User: Here are a THUMP domain-containing protein from a Candidatus Lokiarchaeota archaeon, possibly just one domain of it, and a 94-residue minibinder.

Target: MNANRPLYVAKWSGRIKPYLRVESFSVENAIEDVLARISQDDEGSLKIYKVNLISGDRKLVKRILILTELFLTEREEKAIVHQKF

Starting design: MSIPEKAKLIGNVSRKLLKQGEFNLDELVNKAMDEGKDVVGGDVFLEVLKYVLKRHKDMLKNADNIEDEDDKEFVKNVLTKAIKIIEKRIKELQ

This is the structural model for those sequences.
Amino acid sequence: MNANRPLYVAKWSGRIKPYLRVESFSVENAIEDVLARISQDDEGSLKIYKVNLISGDRKLVKRILILTELFLTEREEKAIVHQKF
Amino acid sequence: MSIPEKAKLIGNVSRKLLKQGEFNLDELVNKAMDEGKDVVGGDVFLEVLKYVLKRHKDMLKNADNIEDEDDKEFVKNVLTKAIKIIEKRIKELQ
């Protein structure tokens, strides 16, 4: 792992696959990894957090609502989600 | 190929666009419809969009069942915005 690369955690919650967690070094790779691991018929939400490697804090940087017909996303917003001990 | 199956072709376009870069919601939905027309065929595109619209409206109606208030607000917001964009395109095609 390159120490200067940011770490992202993606959490998927879906109808067919209820939960999936992946780690990646970019938002784009996190999206691709989740899409590769869920069924094309699955629907749900994907949340991507940037991890502060020192504090362990997680910041929500992207949300995506995935539907079989269209994929929806929001503008990136700054939200701090504290990692539980 | 049925209308629901053709709608999934638009979903595949959306997945491709999502992987390619950062699009805001308006850009993603419009580009998916622009490219989707070529994939589903112009003769049935309007019917496909009407089906997609119904699916989004049904999901918006069911969004009140989401327990997490932050998730509920997100889902309602993106569905409401997408519905308006799709409705505008349907009106332009009629």

How does the design sit?

Reply: Every structure and outcome here is computed, so the comparisons reflect predictions and no measured affinity. Binder helix 1 lies against target I31, L35 and F71 and reaches the loop around Q40. Helix 3 covers target L67, E69 and L70, while helix 4 runs along target R63, I64, L65 and L72. Salt bridges flank these greasy contacts, pairing binder K8 with target D41, binder R55 with target E43 and E69, and binder D71 with target K47 and R63. Each variant is compared with the reference, the best design so far.

User: What does R15L do in helix 1?

Reply: Predicted affinity falls sharply. Binder R15 hydrogen-bonds to the backbone of target S39 and Q40 and rests against Q40 and F71. Leucine touches target L35 and F71 but cannot make those bonds, and the pose shifts. The arginine probably anchors the helix to that loop.

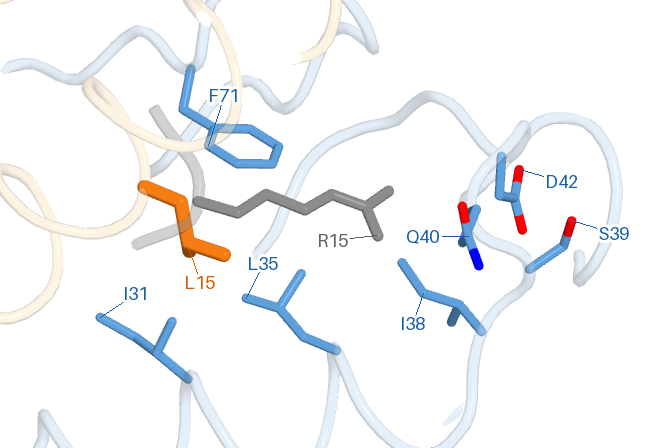
R15L near target L35, S39, Q40 and F71, with the old side chain gray, the new one orange and target residues blue. The close-ups each come from a single predicted structure, whose polar contacts are dashed; the description keeps to bonds found in a majority of the models.

User: And S14T/K19R, in the same helix?

Reply: This variant is a poorer predicted binder. Threonine keeps the serine's contacts with target L70 and F71, while arginine stays on target L35 and adds a salt bridge to E32. Those contacts don't explain the decline, and neither change can be singled out.

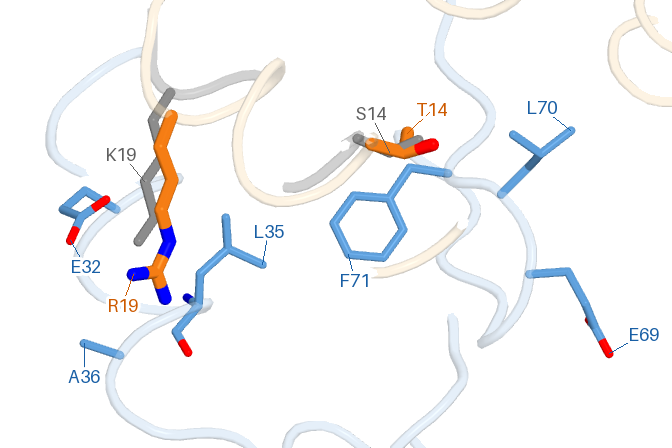
S14T and K19R beside target E32, L35, L70 and F71.

User: How does N12T/D71I fare?

Reply: It is predicted to bind more weakly. Binder position 12 only grazes target Q40 either way. In helix 4, isoleucine gives up the aspartate's salt bridges to target K47 and R63, and neighbouring binder D70 loses its backbone hydrogen bond to R63. Removing a negative charge from this positive patch is the likelier cause.

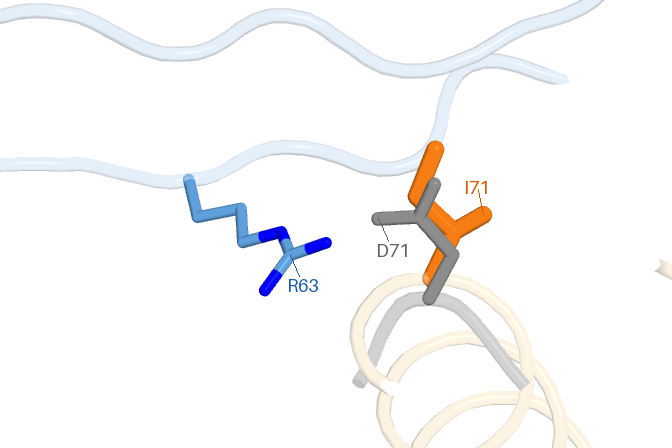
D71I beside target R63, with the old binder laid onto the new pose.

User: What about F23Y/H56F?

Reply: Predicted affinity rises, and this becomes the reference. Binder loop position 23 still only brushes target T73. In helix 3, phenylalanine lies on target L67 and L70 as histidine did, and its less polar ring may suit those leucines better, though the changes aren't tested separately. Binder R15 also gains target L35 while letting go of Q40.

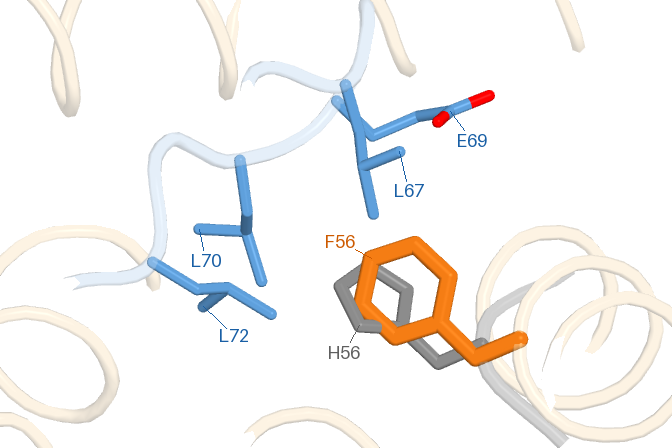
H56F with target L67, E69, L70 and L72.

User: What happens with F74V/K81A in helix 4?

Reply: Predicted affinity drops steeply, and no reliable pose emerges. In the reference, binder F74 covers target R63, I64 and L65, and binder K81 forms a salt bridge with target E74. Shortening both side chains plausibly removes too much support, but their shares are unclear.

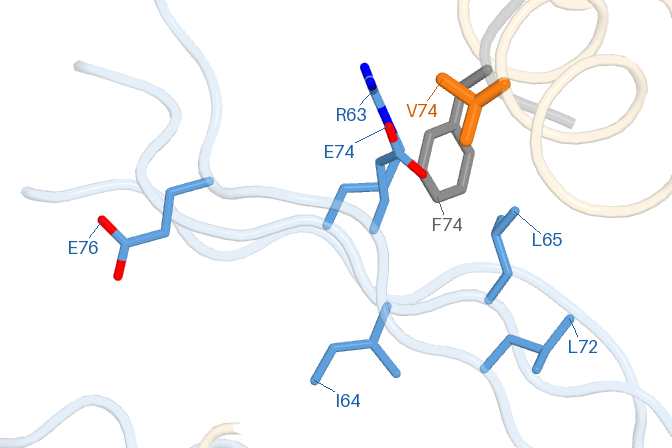
F74V near target R63, I64, L65 and E74.

User: And F74Y alone?

Reply: It is a much poorer predicted binder. Tyrosine hydrogen-bonds to the backbone of target R63 and E74 and still touches R63, but loses I64 and L65. Accommodating the hydroxyl seems to pull the ring off that nonpolar surface, at a cost the new bonds don't repay.

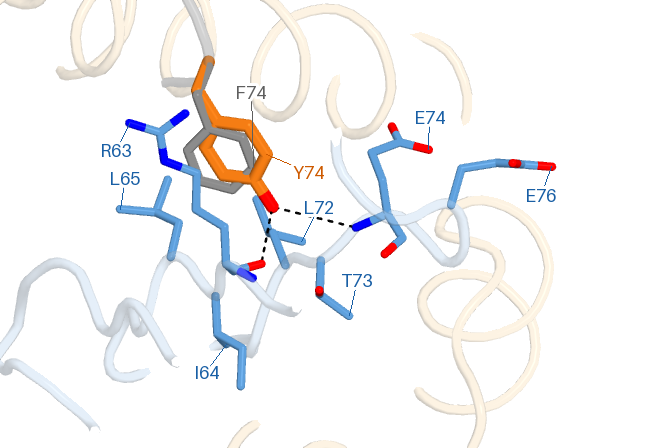
F74Y among target R63, I64, L65 and E74.

User: What does K19A do?

Reply: Predicted affinity falls. Binder K19 lies against target E32, which alanine scarcely reaches, and binder K8 and L25 lose their contacts with target T68 and E74. The lysine's length, and perhaps its charge near a glutamate, appears useful.

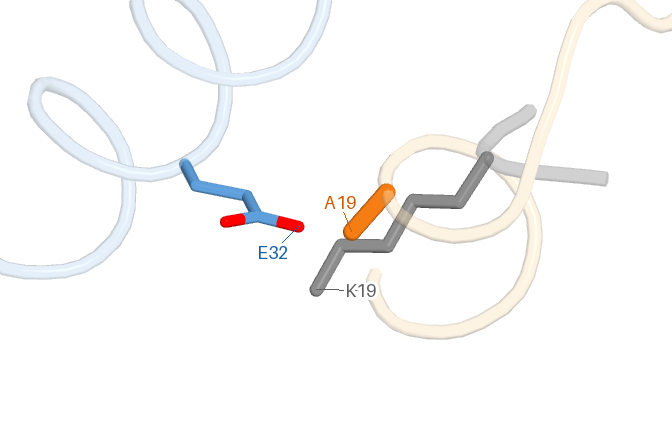
K19A beside target E32.

User: How about L25P, in the loop after helix 1?

Reply: The variant is predicted to bind more tightly and becomes the reference, keeping F23Y/H56F. Leucine touches target E74, whereas proline fits against T73, E74 and R75. Binder Y23 also gains target E28 and I31, although binder K81 loses its salt bridge to target E74. Proline restricts the backbone and may hold this loop in a shape that suits the target.

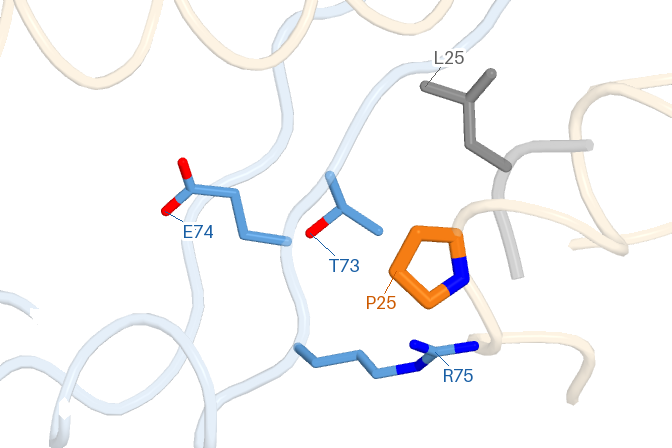
L25P with target T73, E74 and R75.

User: What comes of F56L/A82S?

Reply: This one is a poorer predicted binder. At binder position 56, leucine hardly reaches target L67 and L70, which the phenylalanine covers. Serine at 82 keeps the contact with target L72 but sets a hydroxyl against a greasy side chain. Either change could hurt.

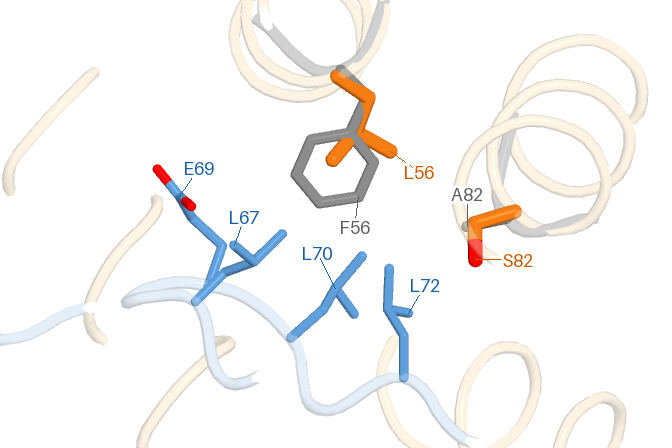
F56L and A82S near target L67, L70 and L72.

User: And L28R/D71Y?

Reply: Predicted affinity goes down. In helix 2, binder position 28 trades packing on target F71 for a hydrogen bond to T73. Tyrosine at binder position 71 rests on target S45 and forfeits the bridges to K47 and R63. Binder D70 gains a bridge to R63, apparently too little to compensate.

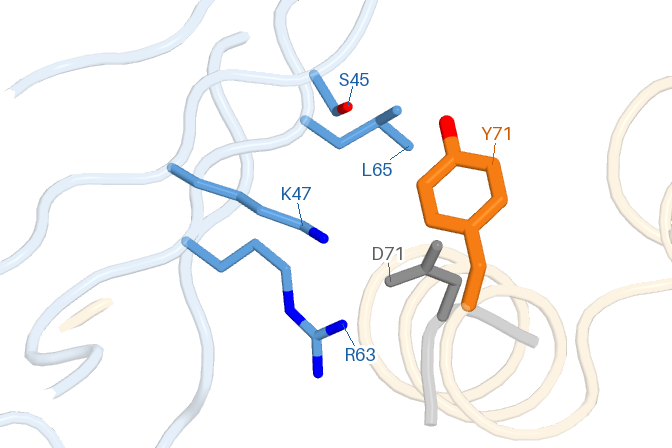
D71Y near target S45, K47 and R63.

User: What does N24D/A32I do?

Reply: It is a better predicted binder, so both changes join the reference. In the binder's loop, asparagine barely meets target R75, while aspartate forms a salt bridge with it. In helix 2, isoleucine reaches across target L70 and F71, where alanine only skims L70. Binder R15 also gains hydrogen bonds to the backbone of target S39 and D42. Charge pairing and fuller packing are both plausible contributors.

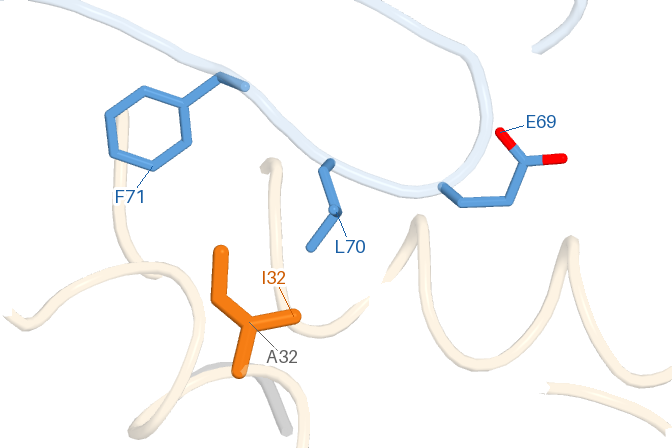
A32I with target E69, L70 and F71.

User: How does L17Y/F74Q compare?

Reply: It is predicted to bind far more weakly. Tyrosine at binder position 17 keeps the leucine's contact with target F71. Glutamine at 74 hydrogen-bonds to target S45 and retains R63, L65 and E74, but loses I64 and T73. Given the F74Y result, losing the phenylalanine is the main suspect, though L17Y may contribute.

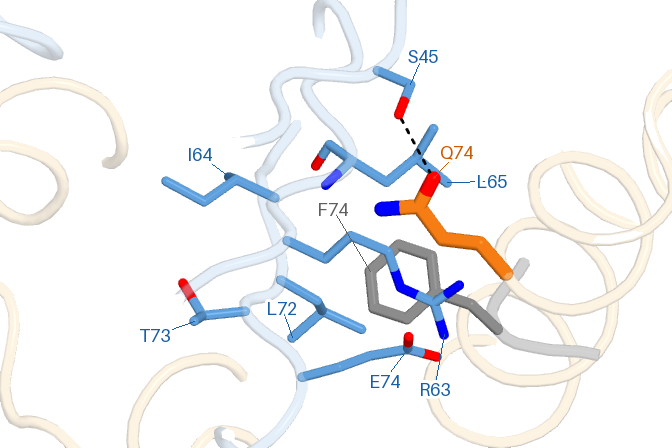
F74Q among target S45, R63, I64, L65 and T73.

User: What about G11D/Y23M?

Reply: Predicted affinity plunges, leaving no trustworthy pose. Binder G11 sits just off target T68 and E69, so aspartate might crowd that loop and repel the glutamate. Methionine also removes the ring that binder Y23 lays on target F71 and T73. Both explanations are tentative.

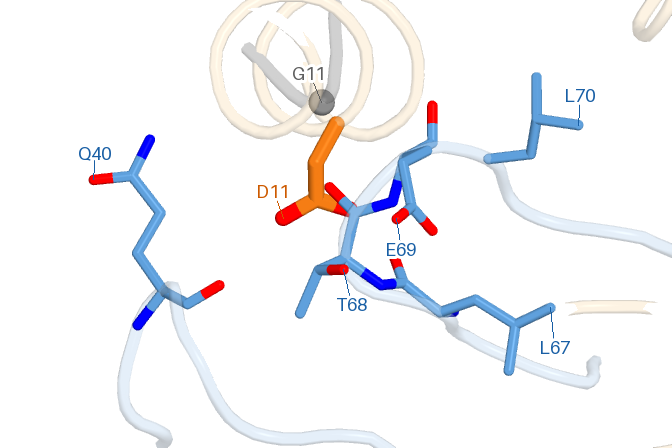
G11D near target T68 and E69, with the variant laid onto the earlier design's pose.

User: And A7H/R15V?

Reply: This is a far poorer predicted binder, again without a dependable pose. Binder A7 only grazes target E69, whereas R15 touches target L35 and Q40 and bonds to the backbone of S39 and D42. Valine cannot supply those bonds, which fits the R15L result, although the bulkier histidine could also interfere.

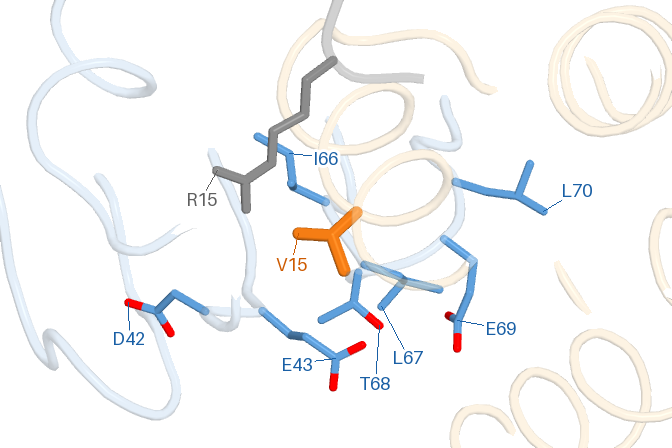
R15V near target D42, E43 and I66, with the variant laid onto the earlier design's pose.

User: What does L28R do by itself?

Reply: Predicted affinity falls. Here arginine stays on target F71, as leucine does, but binder L17 loses its contact with F71 and binder D26 loses its salt bridge to target R75. A long, charged side chain probably unsettles this nonpolar cluster.

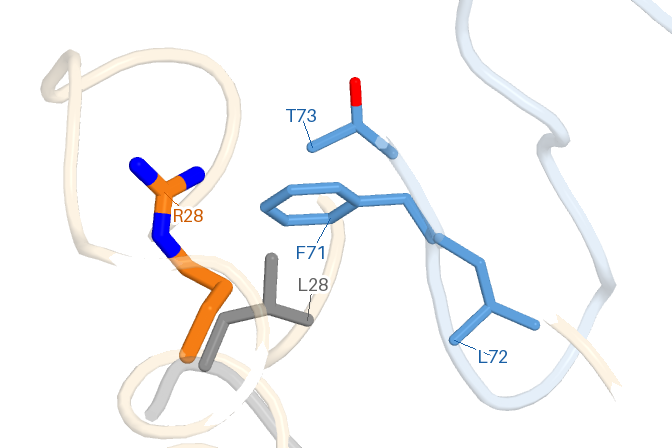
L28R beside target F71, L72 and T73.

User: How does V78I fare in helix 4?

Reply: The variant is predicted to bind more weakly. Valine touches target L65, L72, T73 and E74, while isoleucine keeps only the leucines. Nearby, binder F74 loses target L65 and T73, and binder D71 loses its bridge to target R63. The space seems too snug for an extra carbon.

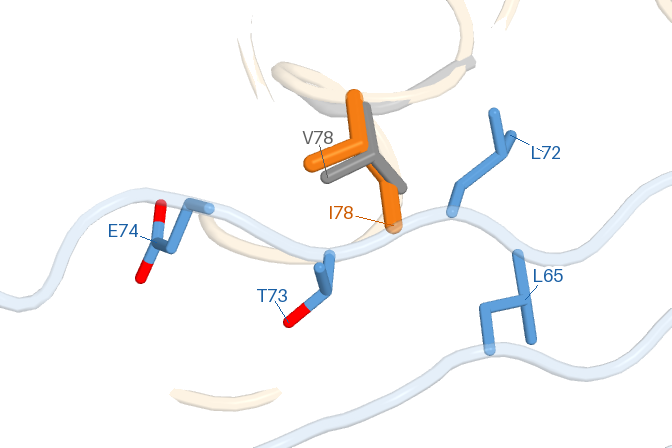
V78I among target L65, L72, T73 and E74.

User: And F56Y/N77Y?

Reply: Predicted affinity is essentially unchanged, and the reference stands. Tyrosine at binder position 56 preserves the packing on target L67 and L70 and adds a hydrogen bond to E69, with no evident net benefit. Binder position 77 barely reaches target E74 either way.

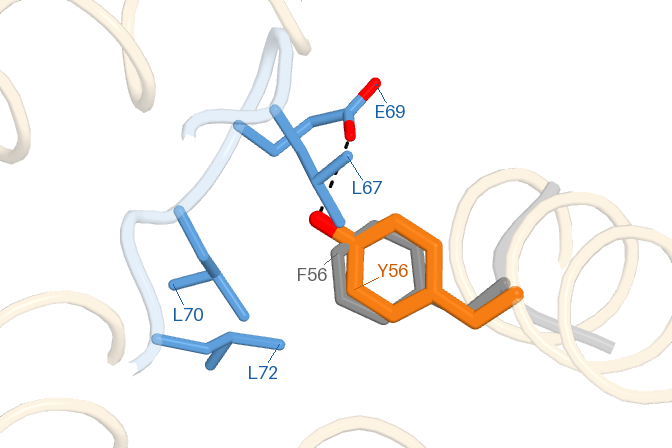
F56Y with target L67, E69 and L70.

User: Which design comes out best overall?

Reply: The one carrying F23Y/N24D/L25P/A32I/H56F. It is predicted to bind far more tightly than the start, with a confidently modelled interface.

Final design: MSIPEKAKLIGNVSRKLLKQGEYDPDELVNKIMDEGKDVVGGDVFLEVLKYVLKRFKDMLKNADNIEDEDDKEFVKNVLTKAIKIIEKRIKELQ

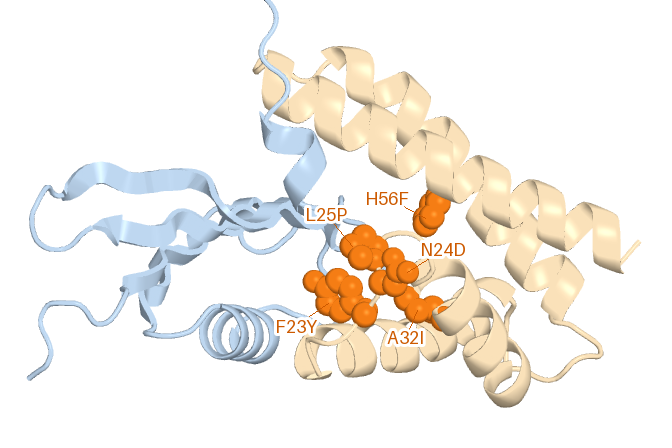
The whole final complex, with the target pale blue, the binder pale orange and side chains that differ from the start as orange spheres.

User: So what does this target want from a binder?

Reply: The predictions favor closely fitted nonpolar side chains over target I64, L65, L67, L70, F71 and L72. On the binder, that means phenylalanine at 74, valine at 78, leucine at 28 and proline at 25, against target T73 to R75. Isoleucine at 32 and phenylalanine or tyrosine at 56 also look suitable, though their evidence comes from paired changes.

Around that core, they favor binder R15 for bonding to the target's loop backbone, K19 near target E32 and L35, and probably aspartates at binder positions 24 and 71, facing target R75 and K47/R63 respectively.

They argue against a hydroxyl or polar replacement at binder position 74, extra bulk at 78, arginine at 28, and short nonpolar residues at 15 or 19. Less certainly, position 11 is best left small. New hydrogen bonds or salt bridges don't reliably raise predicted affinity, especially when they displace existing packing.